Target, large ribosomal subunit protein uL18 from a Candidatus Woesearchaeota archaeon: MKSYKKKTVAFRRKREGKTNYHKKLKTLSGRKIRLVVRPSLKGLTIQLISFQSGGDKVIYGIDVSALKKLGWKGNGGNVSAAYLLGYLLGKKIVKKVPEAILDTGIFSLTKGNRIYACLKGVLDAGLNVPHSIEILPPEDRLSGKHIEEYANKLKTEDAQKFEKVFALYIKGGLDPAHFSKHFKEIKEKIAKL

Starting design, a 63-residue minibinder with three helices: QSLSKEELERLVKIYLALNEDNPELSEEGERELEKMLIEGYSKMSKKEREKFRKEVMRRWNAR

The two are predicted to dock like this:
């Protein structure tokens, strides 16, 4: 019952005869390294992928666990973590991979803020990635100033709501009123690598 | 075409709320908004998706 494999090979030869070989050769000659960003609710994965004739090759991959090893105490799925992870990846790989094409897949619809924060991080590390300038988040969003300002407001105006909204930050050992300081500390650690 | 102006406006607001990095937005709330946006976007025609993208960018740049 293994004859399907041999018949499959024969069908491939017939299909190849119908296939436009010039299209296939043109696609292979047009290869570029892709910066693949895959956000999730609690994290982010980034991969640099090279197209090859036998299949795509992952040159380098990283996820939010690398930030936790550097002492990141914030959420792994926010804009700040996305920036820091992109910056970390770029610092590790820019000498080997100076250019890439951003590949967001379908995730730009719901998680665009994180994808473009990650993009800003790799750009700051020196990777050349074509993009529209207006898509990049401003520095105060990346550093989490909006989180810090809201935390300070709630501490003064509604302490009960502060405890509810920021409970997970406090349990994680991060005072949200000093969020931007922590972001800068981790960013400086990455810069020294 | 298939979506009213009110439905498109609502989906634009959902997109902006998802992307403002709001600490009050719980994981459950984020998941619900994502579901609503994905469902609404899946019903959009090509022309409606272009209108949606243009309106999102317009409001984002006005901030």

The site centers on target residues I106 to R114, with an exposed leucine at L109. Target K42, K111, R114 and R141 supply positive charge, and H146, Y150, V165 and F166 form a largely aromatic patch. The binder meets the central stretch with its first two helices and the aromatic patch with the loop between them. All structures here are computed, so every effect on binding is a prediction rather than a measurement.

## Mutant 1: E34→L

Binder E34, in helix 2, rests against target T110 and forms a salt bridge with K111. Leucine here is predicted to be damaging and is not kept. The mutant has no reliable placement on the target, plausibly because a neutral side chain cannot pair with the lysine.

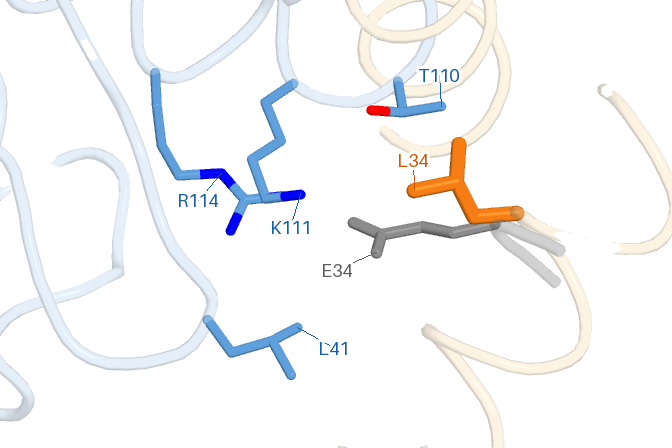
E34→L overlaid on the starting pose near target T110 and K111, with the old side chain gray, the new one orange and target residues blue. Dashes in these pictures mark polar contacts in a single prediction; some don't hold up in repeat predictions, and the text doesn't count them.

## Mutant 2: P23→E

In the binder's loop, P23 sits against target Y150, V165 and F166. The change to glutamate is predicted to be damaging, and the binding mode becomes uncertain. Proline probably stiffens the loop while offering a nonpolar ring to a nonpolar patch, and a flexible, charged residue does neither.

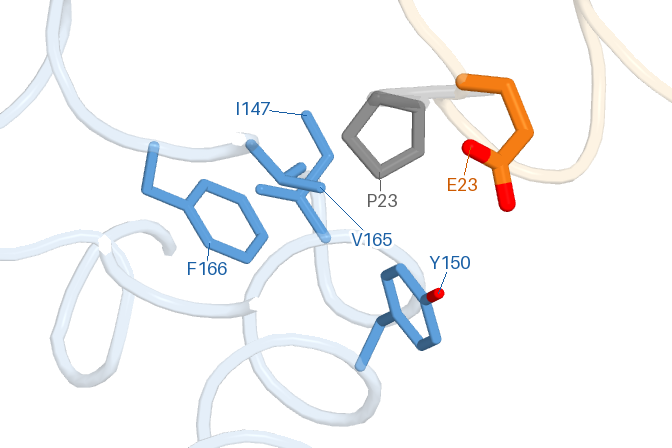
P23→E overlaid on the starting pose beside target Y150, V165 and F166.

## Mutant 3: L18→F

L18, in binder helix 1, only grazes target T110, N113 and R114. Phenylalanine is predicted to be damaging, so leucine stays. No dependable complex emerges to explain this, though a rigid ring may be too bulky for the available space.

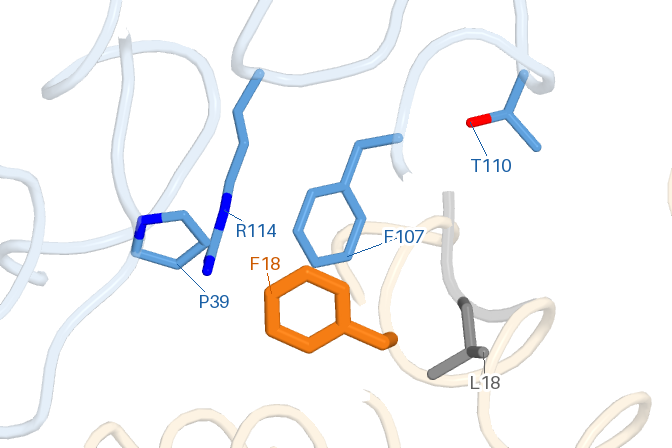
L18→F with target P39, F107, T110 and R114.

## Mutant 4: E30→R

From helix 2, binder E30 touches target L41 and pairs with R114. Reversing its charge is predicted to be damaging and leaves the binder without a well-defined position. The likely reason is that attraction to target R114 becomes repulsion between two arginines.

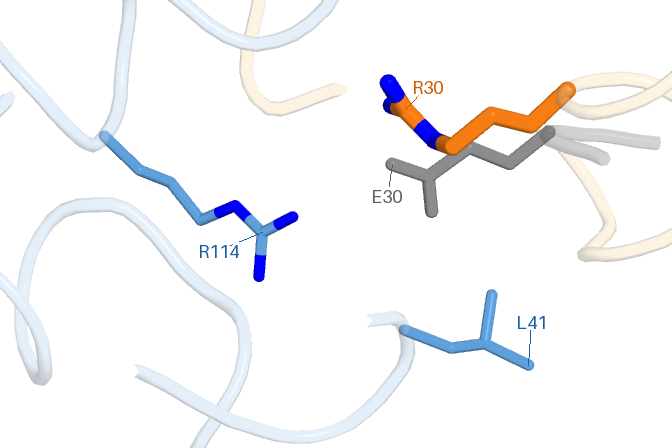
E30→R beside target L41 and R114.

## Mutant 5: R63→L

The binder's terminal R63 lies near target R141, which is also positive. Leucine is predicted to be tolerated, with no clear gain, and the starting sequence remains the working design. L63 hardly reaches the arginine. Binder Y15 and N19 gain contacts around target T110, while binder L37 loses target L109. The repulsion may cost little at a mobile chain end.

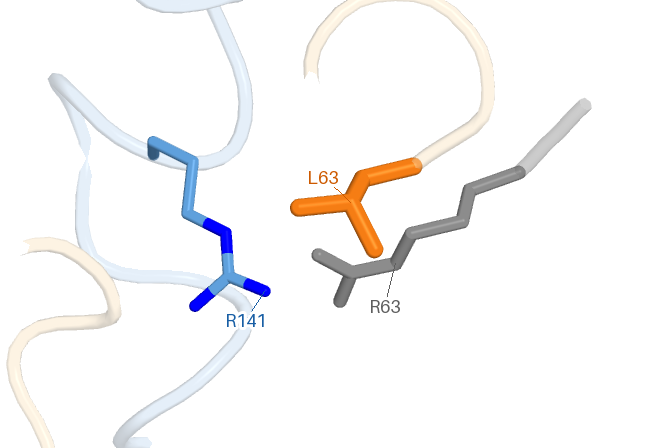
R63→L near target R141.

## Mutant 6: E20→D

Binder loop residue E20 hydrogen bonds through its backbone to target R141. Shortening it to aspartate is predicted to be advantageous, and this mutant becomes the working design. D20 keeps the backbone bond and adds a salt bridge to the same arginine, while binder R31 settles against target L41. The charge is unchanged, so the benefit probably comes from a better-placed carboxylate.

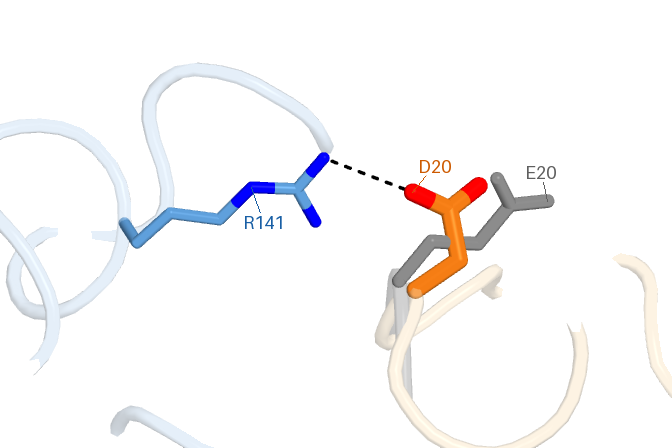
E20→D beside target R141.

## Mutant 7: D21→N, P23→S, M57→F, R63→Q

In the working design, D21 touches target N78 and hydrogen bonds to H146 and the V79 backbone. Binder P23 meets target I147 and F166, binder M57 meets target E134, and binder R63 is near target R141. Together the changes are predicted to be severely damaging, and all are dropped. The bound arrangement is unresolved. Losing both charge and rigidity from the loop could explain it, but no single change can be blamed.

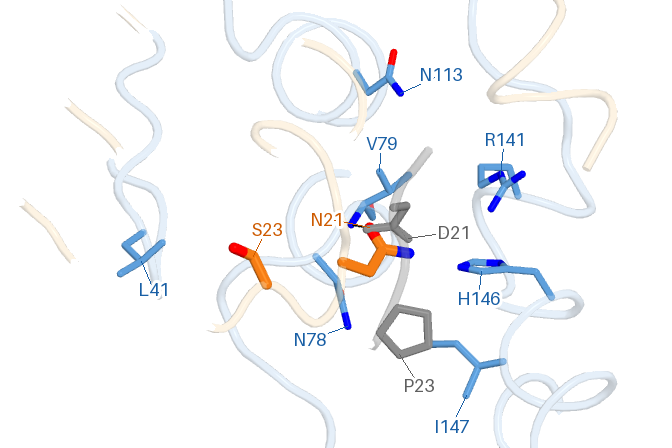
D21→N and P23→S with target N78, V79, H146 and I147.

## Mutant 8: Y41→I

Binder Y41, in helix 2, leans on target L109. Isoleucine is predicted to be strongly advantageous and joins D20 in the working design. I41 still meets that leucine, but the surrounding interface shifts. Binder Y15 reaches target T110, binder N19 bonds to the T110 backbone, and the backbone of binder L18 bonds to target R114. Meanwhile binder E34 and I38 ease off target T110, and binder L37 off target L109. The smaller side chain may let helix 1 seat more closely.

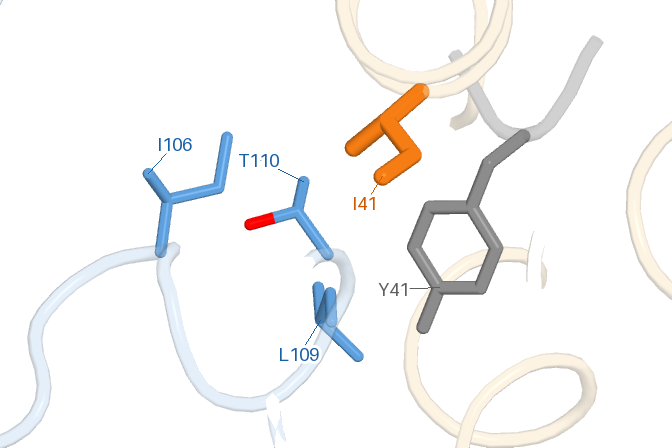
Y41→I with target I106, L109 and T110.

## Mutant 9: E27→Y

E27, in binder helix 2, lies against target L41 and K42 and forms a salt bridge with the lysine. Tyrosine is predicted to be tolerated but is not adopted. It touches both residues without the charge pair, suggesting that the bridge is dispensable or that ring packing makes up for it.

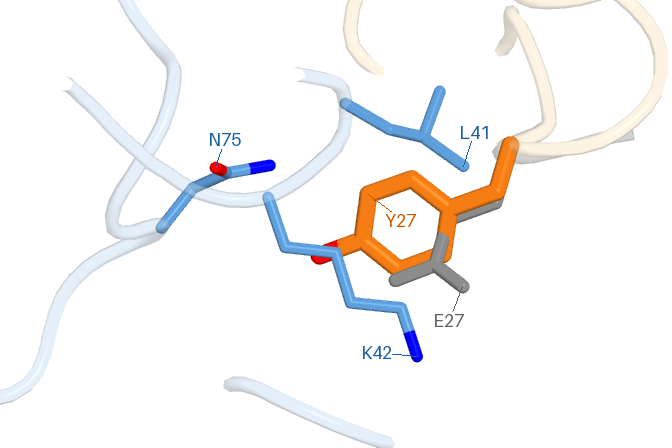
E27→Y with target L41, K42 and N75.

## Mutant 10: I38→M

Further along helix 2, binder I38 makes only glancing contact with target T110. Methionine is predicted to be tolerated, leaving the working design as it is. The longer chain reaches target I106 and lies against T110, but the cost of ordering it may cancel the extra contact.

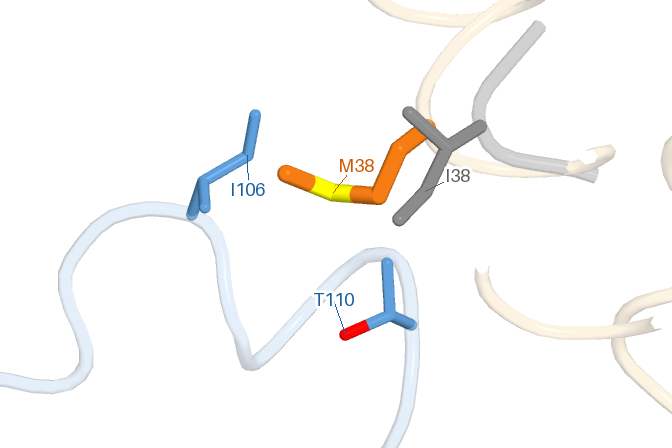
I38→M beside target I106 and T110.

## Mutant 11: L18→I, R31→K, M57→I, W60→N

Binder L18 touches target K111 and bonds through its backbone to R114, while binder R31 just brushes target L41. In binder helix 3, M57 rests on target I135 and W60 has no lasting partner. The combination is predicted to be advantageous, and all four changes enter the working design.

I18 keeps the backbone bond but leaves target K111, K31 packs against target L41, and I57 stays on target I135. N60 adds a hydrogen bond to target N113. That bond is a plausible contributor, although the changes are not tested separately.

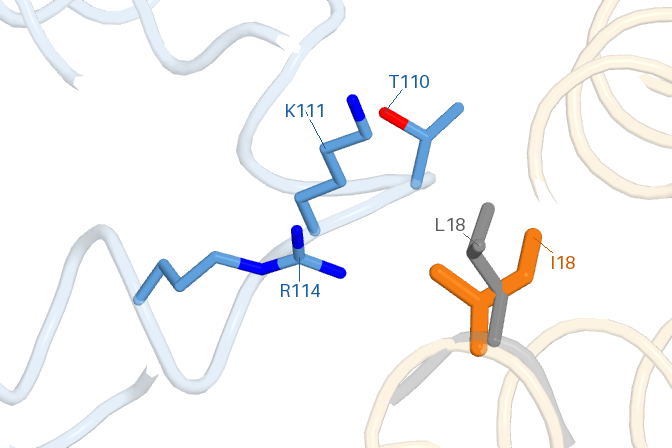
L18→I with target T110, K111 and R114.

## Mutant 12: D20→N, E27→R, K31→I, I41→T

Binder D20 and E27 form salt bridges with target R141 and K42, respectively. Binder K31 touches target L41, and binder I41 now contacts target I106 and L109. This set is predicted to be damaging and is discarded.

Both bridges disappear, although N20 hydrogen bonds to target R141 and, through its backbone, H146. R27 and I31 lie against target L41, and T41 scarcely reaches target L109. Weaker charge pairing and thinner nonpolar packing probably outweigh new contacts elsewhere with target V165 and Y116.

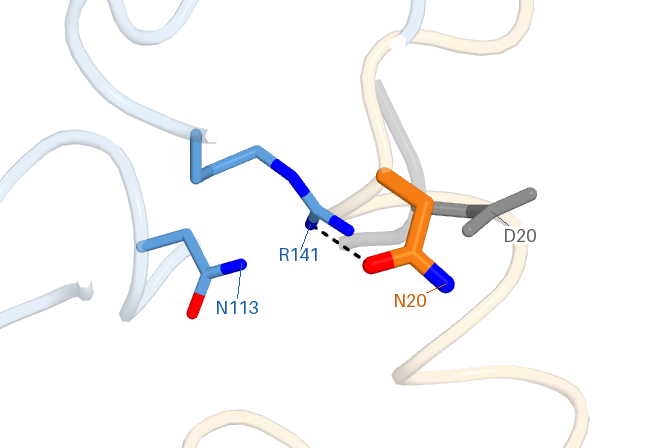
D20→N near target N113 and R141.

## Mutant 13: D21→E, E34→P, R53→K, I57→N

Binder D21 bonds to target H146 and the V79 backbone, and binder E34 pairs with target K111. In helix 3, R53 and I57 rest on target L109 and I135. Changing all four is predicted to be severely damaging, and no trustworthy pose results. Proline may disrupt helix 2, and glutamate may be too long for the aspartate's hydrogen bonds, but the effects cannot be separated.

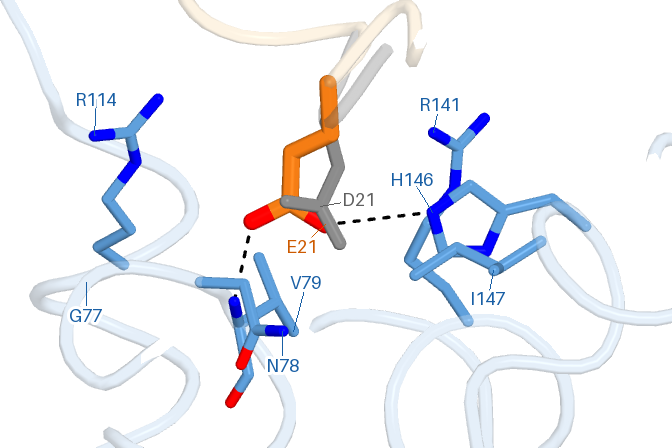
D21→E with target N78, V79 and H146.

## Mutant 14: K31→R, G40→A, I41→Y, N60→W

Binder K31 touches target L41, binder I41 touches target I106 and L109, and binder N60 bonds to target N113. G40, in helix 2, has no consistent target contact. The mutant is predicted to be severely damaging and is set aside.

R31 keeps target L41, A40 remains out of contact, and Y41 retains only target L109. W60 spreads over target N113, P137, P138 and R141 without the hydrogen bond. The backbones of binder N19 and D20 also lose their bonds to target N113 and R141, so the added bulk may collectively displace the binder's central anchor.

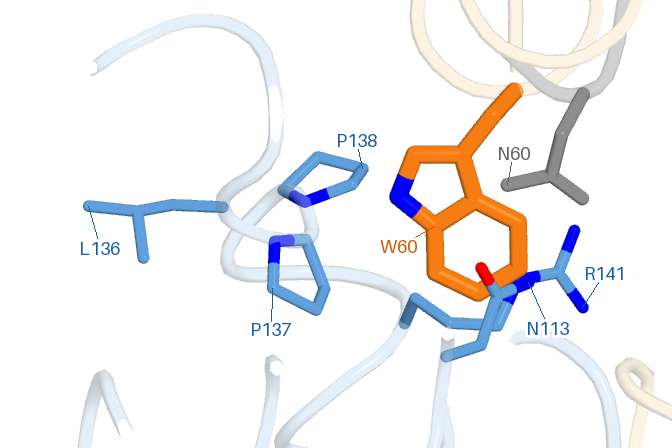
N60→W with target N113, P137, P138 and R141.

## Mutant 15: N19→E, P23→E, E27→L, E30→Y

Binder N19 hydrogen bonds to the backbone of target T110, G112 and N113, and binder P23 sits on target Y150 and F166. Binder E27 pairs with target K42, and E30 with target K111 and R114. These replacements are predicted to be severely damaging, with no convincing docked structure. Glutamate lacks asparagine's hydrogen-bond donor, and neither L27 nor Y30 can form a salt bridge. These losses probably compound P23→E, already unfavorable alone in the starting design.

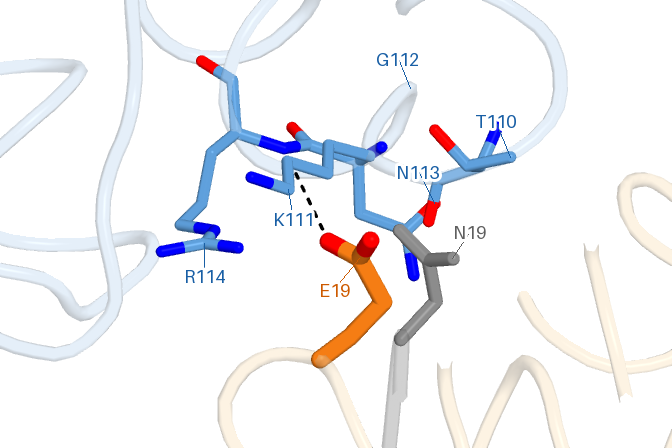
N19→E with target residues T110 through R114.

## Mutant 16: Y15→F

Y15, in binder helix 1, lies across target L109 and T110 and hydrogen bonds to the G112 backbone. Removing its hydroxyl is predicted to be damaging, so tyrosine stays. F15 touches all three residues but cannot make the bond, and binder R49 loses contact with target L109. Since the ring's packing survives, the missing hydrogen bond is the likeliest cause.

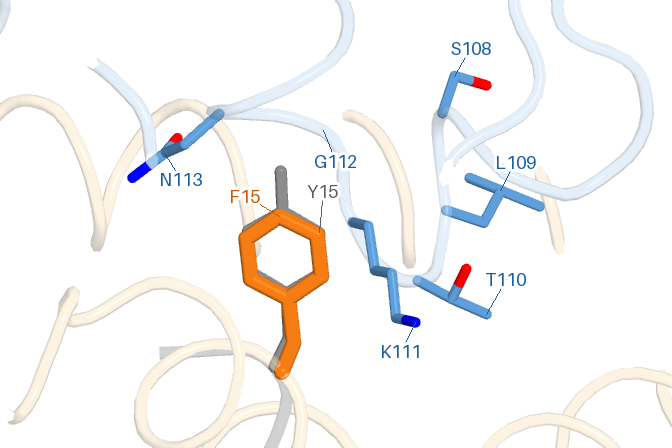
Y15→F with target L109, T110 and G112.

## Mutant 17: I41→Y

Binder I41 nestles against target I106 and L109. Restoring tyrosine alone is predicted to be damaging, and the change is not kept. Y41 touches only the leucine. Binder E30 and K31 lose target L41, and binder R49 loses target L109, despite gains elsewhere at target T110, I147 and V165. As mutant 8 suggests, the large ring seems to alter how the helices sit.

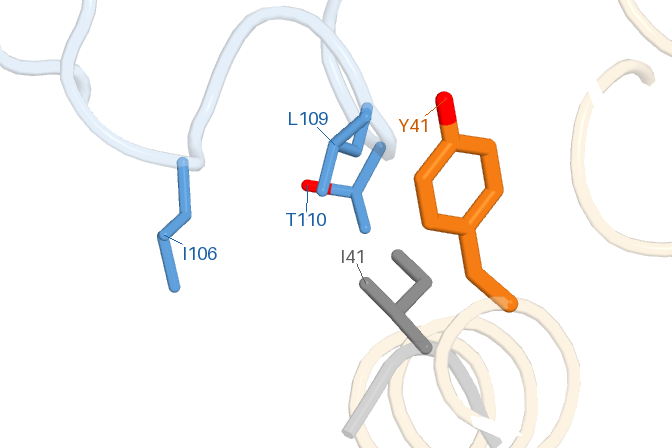
I41→Y with target I106, L109 and T110.

## The resulting design

The best design is mutant 11, which carries L18→I, E20→D, R31→K, Y41→I, M57→I and W60→N. It is predicted to be a large improvement on the start, and its interface is modeled with confidence.

Final sequence: QSLSKEELERLVKIYLAINDDNPELSEEGEKELEKMLIEGISKMSKKEREKFRKEVIRRNNAR

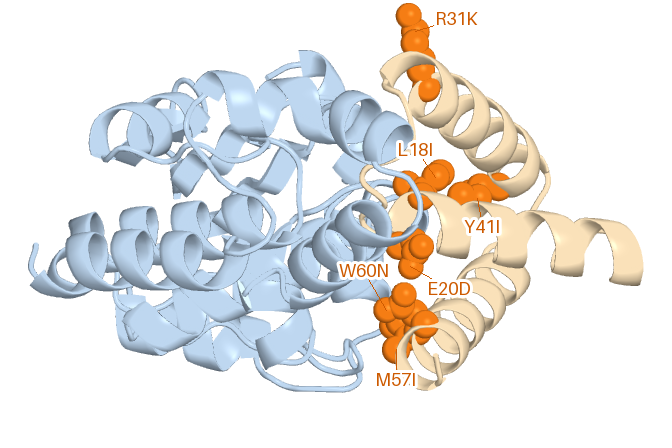
The whole final complex, with the target pale blue, the binder pale orange and side chains that differ from the start as orange spheres.

## What this target wants

The predictions favor a binder that hydrogen bonds to the target backbone from T110 to N113, here through tyrosine at binder position 15 and asparagine at 19, though only the tyrosine is tested alone. Beside this anchor, target I106 and L109 prefer a compact nonpolar side chain at binder position 41, with isoleucine favored over tyrosine in both direct comparisons.

Acidic binder residues suit the surrounding positive charges: aspartate at 20 for target R141, and glutamates at 30 and 34 for target R114 and K111. Position 27 is more permissive. In the binder's loop, proline at 23 suits the aromatic patch. Binder D21 and N60 make hydrogen bonds that look useful, but their support comes only from grouped changes.

The predictions argue against aromatic bulk at binder positions 18 and 41, glutamate at 23, positive charge at 30, and removing the acid at 34 or the hydroxyl at 15. Extra contact alone, as with methionine at 38, need not improve predicted binding.